Side-chain preferences of a nanobody interface with an Aminobacter DUF1344 protein

The target is a DUF1344 domain-containing protein from Aminobacter, possibly represented here by a single domain. Its site is a surface of β-strands and adjoining loops, and the binder is a 125-residue nanobody. All structures and binding effects described here are computed predictions, not measurements.

Target sequence: MRTLIITLAASLLSGSAWSASVEGVVKEYIRHTQVIVLIDGNLYAVPLDVAIPTELEPGAQVLITTDGRDATKVTAVALARK

Starting nanobody: QVQLVESGGGLVQTGGSLRLSCAASGRTISDYVMGWFRQAPGKEREFVSSISRSGGITFYANSVKGRFTISRDNAKNTVYLQMNSLKAEDTAVYYCAAAREVRGYVDDPESYDYWGQGTQVTVSS

Folding the sequences together gives this model.
């Protein structure tokens, strides 16, 4: 029990630096639901209060910032202009 | 607050190489997106390169792709710009920049909160 708790705590600490960065290439952007699909298959729902660059298109390299405690909560989206 | 100090600039001939360093203090850069910008006399500040917090994604201006490489060494709290195959048009003051998160565009100077003083790079033929 104690060993498993220590392992879980270490995992939480390594993944909990106030925010986490998700880095990838866009496969698809589903505009009406604000879902970003990356080529690795992962999906990120972007809240309405988070700005999304208009150049978000398939093939773009993107930085997605999430809450460090909740990887489903997107807090920022960034990319480079073409 | 984060303080950034660039170094490694100088005079170099066309075709030569330079390595710029950006030493940070006050905070660890592991939590920051880091970027390089440059400004030639009479021109607006121009995006050169940026690197994600983990170093897993790098961005380059088209004019420097294949010639410049950005990297980071979080243990030394330092970001580097390796500049190869230098051209006269690379002559500028180079600035290091940092932001905890970039909302929108990594190539926009307004996306970055902290800036260094700059280091001069002069490329002569």
């Amino acid at each position: 029990m104690r060993t498993l708790i220590i392992t879980l705590a270490a995992s939480l600490l390594s993944g909990s630096a106030w925010s986490a960065s998700v880095e990838g290439v866009v496969k698809e952007y589903i505009r009406h639901t604000q879902v970003i699909v990356l080529i690795d298959g992962n999906l990120y729902a972007v809240p309405l209060d988070v700005a999304i660059p208009t150049e978000l298109e398939p093939g773009a390299q993107v930085l997605i910032t999430t809450d460090g405690r909740d990887a489903t909560k997107v807090t920022a989206v960034a990319l480079a202009r073409k | 607050q984060v303080q950034l100090v660039e170094s490694g600039g100088g005079l170099v001939q066309t075709g030569g190489s330079l390595r710029l360093s950006c030493a940070a203090s006050g905070r660890t850069i592991s939590d920051y997106v880091m970027g390089w910008f440059r400004q030639a006399p009479g021109k607006e500040r121009e995006f050169v390169s940026s690197i994600s917090r983990s170093g897993g994604i790098t961005f380059y201006a088209n004019s420097v792709k294949g010639r410049f490489t950005i990297s980071r060494d979080n243990a030394k709290n330092t970001v580097y710009l390796q500049m190869n195959s230098l051209k006269a048009e690379d002559t500028a003051v180079y600035y290091c920049a940092a932001a905890r998160e970039v909302r929108g565009y990594v190539d926009d100077p307004e996306s970055y909160d902290y800036w260094g003083q700059g280091t001069q790079v002069t490329v002569s033929s």

Numbering is sequential along each chain and follows no antibody scheme. Initially, the binder's CDR2 lies against target Glu23 and Leu63, while CDR3 pairs its backbone with target Val77 and Leu79. Mutations are always in the binder, and each variant is made from, and compared with, the best design so far, called the baseline.

R53K+I57F alters CDR2, where Arg53 hydrogen-bonds to target Ser19 and Ile57 lies across target Glu23, Gly24, Gln61 and Leu63. Predicted binding improves, and the variant becomes the baseline. Lys53 bonds to target Ser21 and, through a backbone hydrogen bond, to Glu23, while Phe57 extends to Val25. The broad ring may cover these strands better, although backbone bonds from positions 56 and 57 to Glu23 are lost.

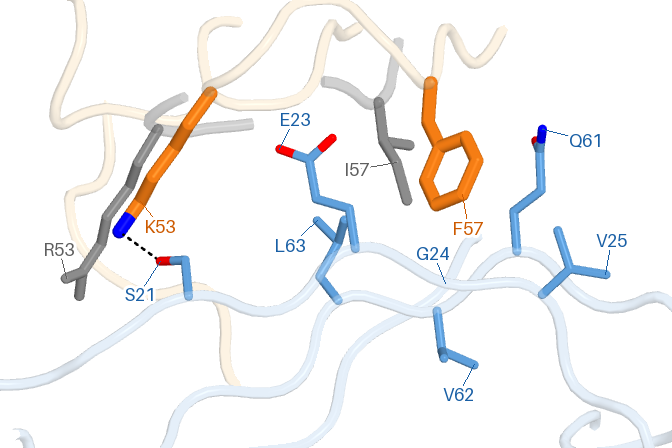
I57F and R53K near target Ser21, Glu23, Val25 and Leu63, with old side chains gray, new ones orange and target residues blue. Only one of the repeated predictions is pictured each time, with dashes for its possible hydrogen bonds; the text goes by what most predictions agree on, which may be fewer bonds.

E101V+R103S replaces CDR3's Glu101, which rests on target Thr65, and Arg103, which bonds to the backbone of target Thr75. The variant far outperforms the baseline in the prediction and replaces it. Val101 keeps the Thr65 contact, and Ser103 only grazes the target strand from Ala76 to Ala78. Contacts alone do not explain the gain, though compact, neutral side chains may be cheaper to bury here.

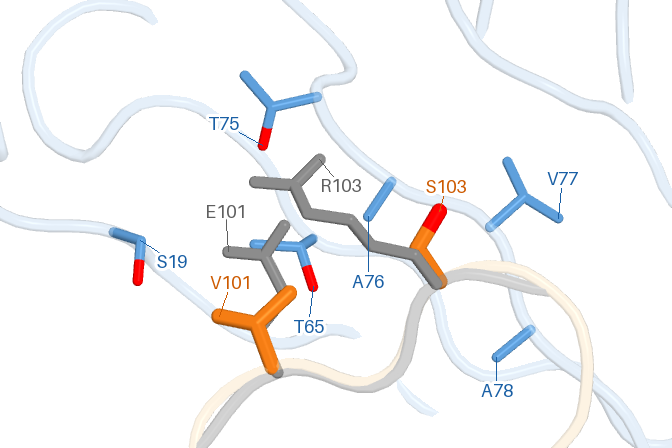
E101V and R103S near target Thr65, Thr75 and Ala76.

S103E+D107M changes that lightly engaged serine and Asp107, which forms a salt bridge with target Arg81. With both installed, the nanobody is expected to be a far inferior binder. No reliable pose emerges, but methionine cannot form the salt bridge, and glutamate may put an unpaired charge beside a nonpolar strand.

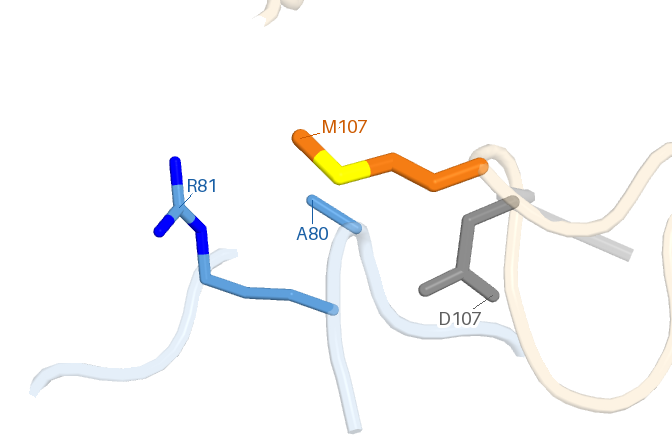
D107M beside target Ala80 and Arg81.

S52T+F57H alters Ser52, a hydrogen-bond partner of target Glu23, and the Phe57 ring that spans Glu23 to Leu63. Under these mutations, modelled binding is much worse. The complex has no dependable geometry; plausibly, histidine is too polar a cover for the strands, or threonine crowds Glu23.

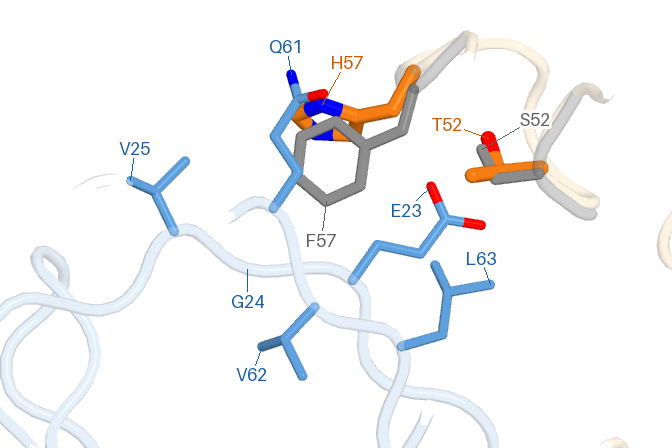
F57H and S52T, overlaid on the baseline pose, near target Glu23, Val25 and Leu63.

S54K+F59N removes Ser54, which hydrogen-bonds to target Glu23, and Phe59, which lies on target Gln61 and Ala80. The computed verdict is greatly worsened binding. Lys54 touches Glu23 without bonding to it, Asn59 retains only Ala80, and the binder's Tyr105 trades target Glu55 for the backbone of Thr54. An opposite charge seems no substitute for a well-placed hydroxyl, although the lost ring may matter as much.

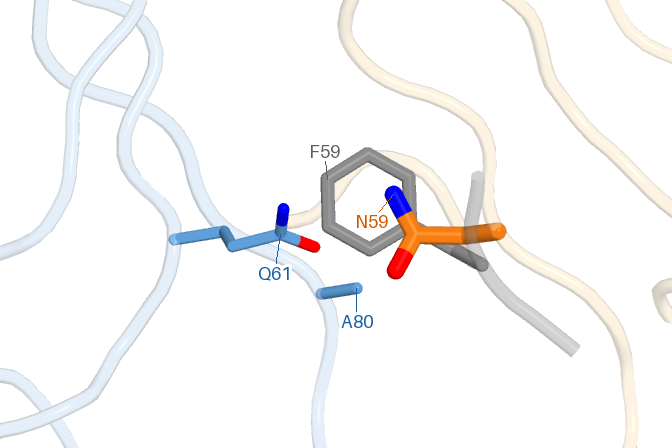
F59N near target Gln61 and Ala80.

F57L+Y105H exchanges Phe57, on the target's strands, and Tyr105, which packs among target Pro53, Glu55, Leu79 and Arg81 and hydrogen-bonds to Glu55. Predicted binding is severely impaired. Leu57 loses target Gly24, Val25 and Leu63, while His105 bonds to Glu55 and Arg81 but leaves Leu79. Polar bonds apparently do not make up for the lost nonpolar coverage.

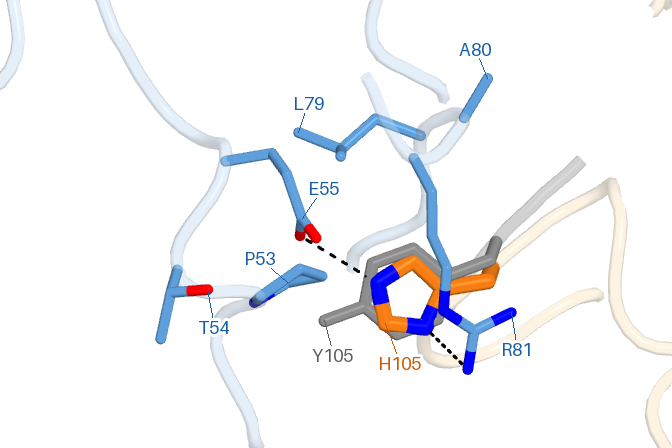
Y105H among target Pro53, Glu55, Leu79 and Arg81.

S52T+V101F enlarges Ser52, at target Glu23, and Val101, at target Thr65. In the model, the variant falls far short of the baseline. Thr52 keeps its hydrogen bond and adds target Leu63, and Phe101 adds Ser19. These gains do not account for the decline, which may reflect crowding at either position.

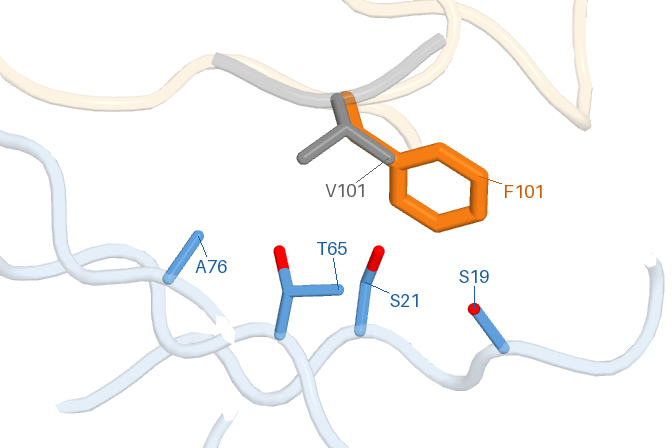
V101F near target Ser19 and Thr65.

S52E+S54L+G56D+S103T replaces both serines bonded to target Glu23, the glycine that skims it, and Ser103 near target Ala76. The result is expected to be a far weaker binder. No credible pose is found. The likeliest cause is that hydroxyl donors are removed while new negative charges arrive beside the target's glutamate.

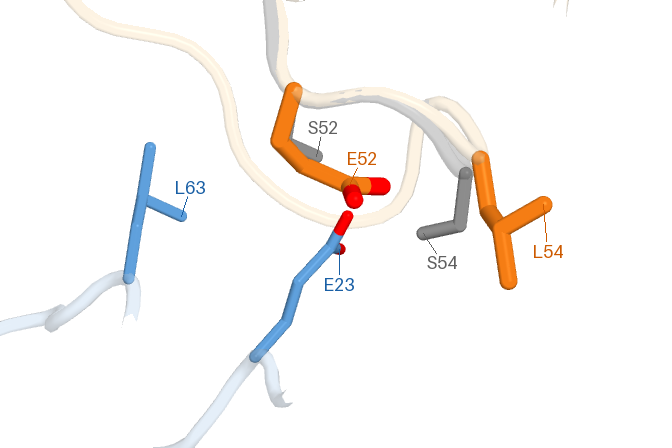
S52E and S54L, overlaid on the baseline pose, near target Glu23 and Leu63.

F59H+D107W changes Phe59, on target Gln61 and Ala80, and Asp107, the partner of target Arg81. Computed binding is much worse. The binder's placement is uncertain, but the pair gives up both a hydrophobic ring and the salt bridge, and either loss could be responsible.

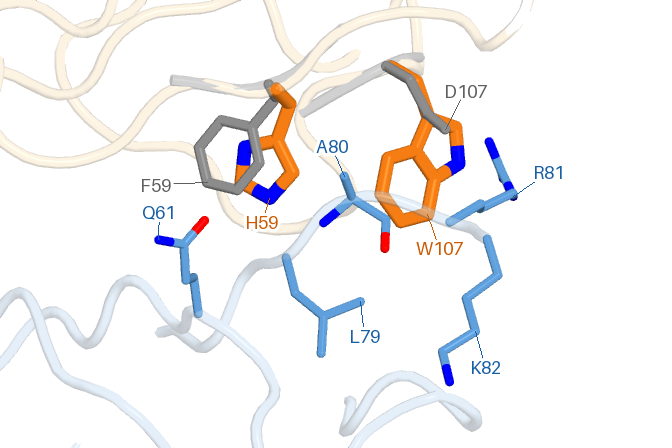
F59H and D107W, overlaid on the baseline pose, near target Gln61, Ala80 and Arg81.

R27M+V33I+G104L+S111Q spans CDR1 and CDR3. Arg27 and Ser111 make no lasting target contact, Val33 just reaches target Leu63, and Gly104 pairs its backbone with target Val77 and Leu79. The predicted verdict is improved binding, and all four mutations enter the baseline. Leu104 preserves the pairing and adds a side chain against target Ala51, Ile52 and Pro53. Ile33 and Phe59 now pack against Leu63, while Met27 and Gln111 remain uninvolved. The added hydrophobic burial probably helps, although no mutation is tested alone.

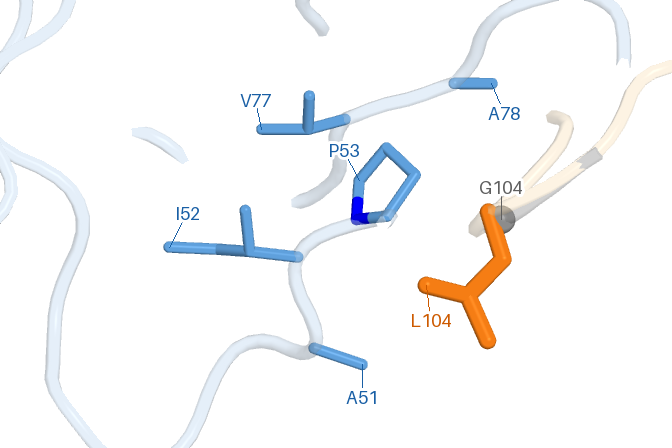
G104L near target Ala51, Ile52, Pro53 and Val77.

K53L+G56R+L104V+D107W alters Lys53, bonded to target Ser21 and Glu23, Gly56 at the edge of Glu23, Leu104 on the target's Pro53 loop, and Asp107 at target Arg81. Predicted binding is heavily impaired, and no pose can be trusted. The salt bridge is again impossible, leucine has no side-chain donor for Ser21, and valine may be too short to reach the loop.

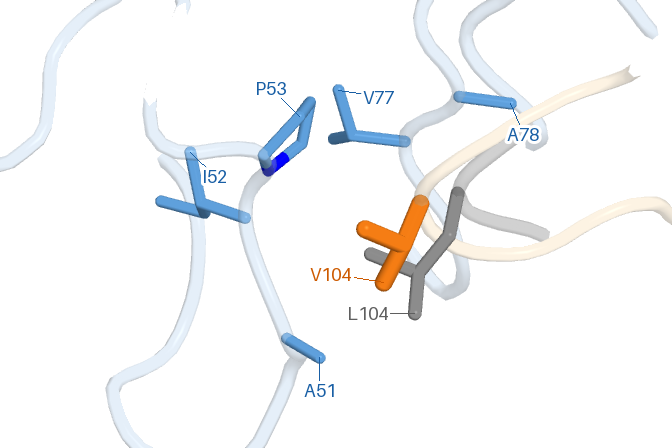
L104V near target Ala51, Ile52 and Pro53.

F59L+Y105W changes Phe59, now on target Leu63 and Ala80, and Tyr105, bonded to target Glu55. The variant is computed to underperform the baseline by a wide margin. Leu59 loses Leu63, and Trp105 gains Ala80 but forfeits the Glu55 bond. Backbone bonds from the binder's Lys53 and Ser54 to target Glu23 also vanish, suggesting that the whole nanobody sits differently.

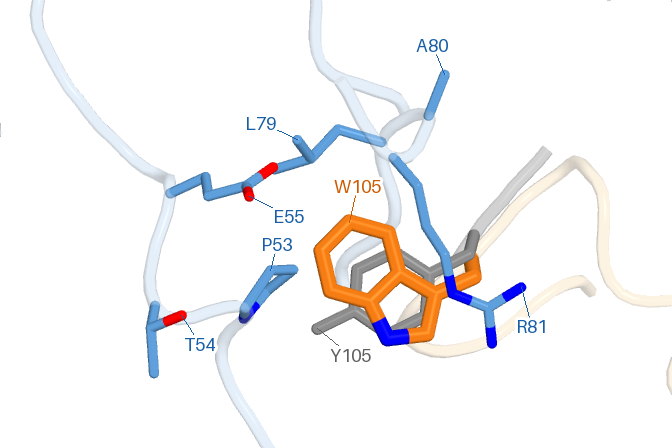
Y105W among target Pro53, Glu55, Ala80 and Arg81.

K53Y+V101K replaces Lys53, which hydrogen-bonds to target Ser21, and Val101 on target Thr65. With these installed, the model gives a far inferior binder. Tyr53 touches Ser21 without the hydrogen bond, and Lys101 still meets Thr65. Both charges tried at position 101 occur in designs poorer than their valine counterparts, which hints that a charge is costly there.

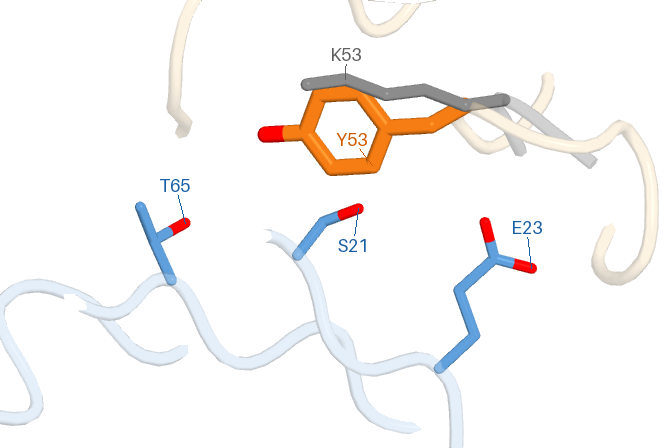
K53Y near target Ser21, Glu23 and Thr65.

S103Y+Y105F enlarges Ser103, which brushes the target's Ala76 strand, and removes the Tyr105 hydroxyl beside target Glu55. Predicted binding is worse, though less drastically than in the preceding variant. Tyr103 rests on Ala76, and Phe105 keeps target Pro53, Leu79 and Arg81 but loses Glu55. The hydroxyl probably contributes, although bulk at position 103 could share the blame.

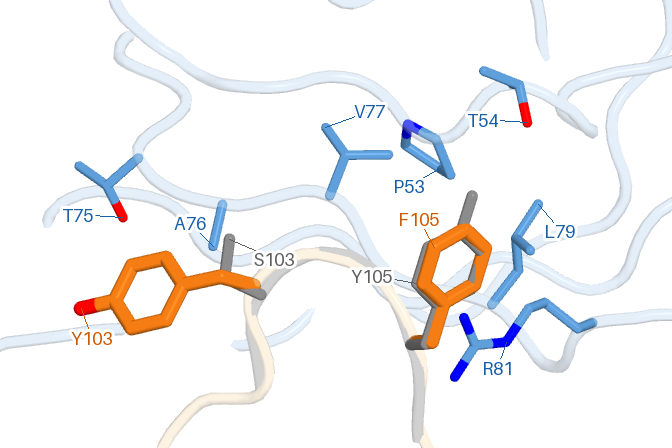
Y105F and S103Y near target Pro53, Ala76, Leu79 and Arg81.

I33W+F57I+F59W+V106I reshapes Ile33, Phe57 and Phe59, which all touch target Leu63, and Val106, which pairs with target Leu79 and contacts Ala80. The modelled verdict is sharply worsened binding, without a well-defined complex. Tryptophans may overfill the space around Leu63, and the return to Ile57 gives up the broad ring, so hydrophobicity alone appears insufficient.

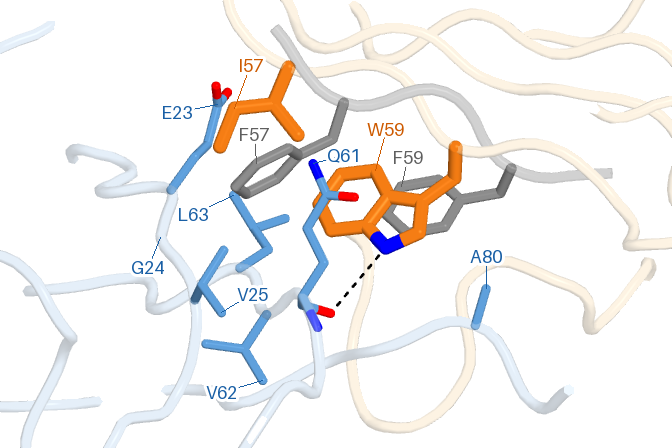
F57I and F59W near target Val25, Gln61, Leu63 and Ala80.

V101N+L104G+Y105L+D107R rewrites CDR3, changing Val101 at target Thr65, Leu104 and Tyr105 around target Pro53, and Asp107 at target Arg81. Predicted binding is greatly impaired, and the pose is unresolved. Much of the packing against the target's loop is presumably lost, while Arg107 would bring a like charge to Arg81.

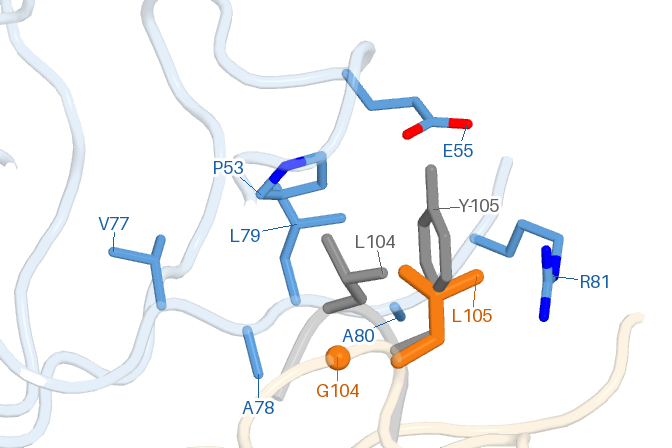
Y105L and L104G, overlaid on the baseline pose, near target Pro53, Glu55 and Leu79.

The best design overall is therefore the standing baseline, R27M+V33I+R53K+I57F+E101V+R103S+G104L+S111Q. It is predicted to bind far better than the starting nanobody, and its interface is modelled with confidence.

Final nanobody: QVQLVESGGGLVQTGGSLRLSCAASGMTISDYIMGWFRQAPGKEREFVSSISKSGGFTFYANSVKGRFTISRDNAKNTVYLQMNSLKAEDTAVYYCAAARVVSLYVDDPEQYDYWGQGTQVTVSS

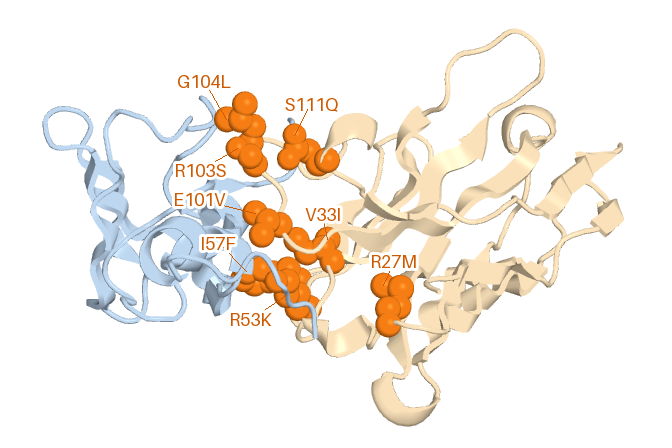
The final complex, with the target pale blue, the binder pale orange and side chains that differ from the start as orange spheres.

Because the mutations come in groups, preferences at single positions remain inferences. In CDR2, the predictions favor small hydroxyl donors, Ser52 and Ser54, at target Glu23, with Lys53 reaching target Ser21. They favor a fitted hydrophobic cover for target Leu63, made of the binder's Ile33, Phe57 and Phe59. In CDR3, they favor compact, neutral residues at positions 101 to 103 and backbone pairing from positions 104 and 106 to the target's Val77–Leu79 stretch. Leu104 suits the target's Ala51–Pro53 loop, Tyr105 combines packing on target Leu79 with a bond to Glu55, and Asp107 complements target Arg81.

The predictions disfavor acidic residues near target Glu23, smaller or more polar replacements for the interface aromatics, and loss of the acid at binder position 107. Extra bulk fares well at position 104, where the target's loop offers nonpolar surface, but variants that enlarge Ser52, Val101 or Ser103 all have weaker predicted binding, even when they add contacts.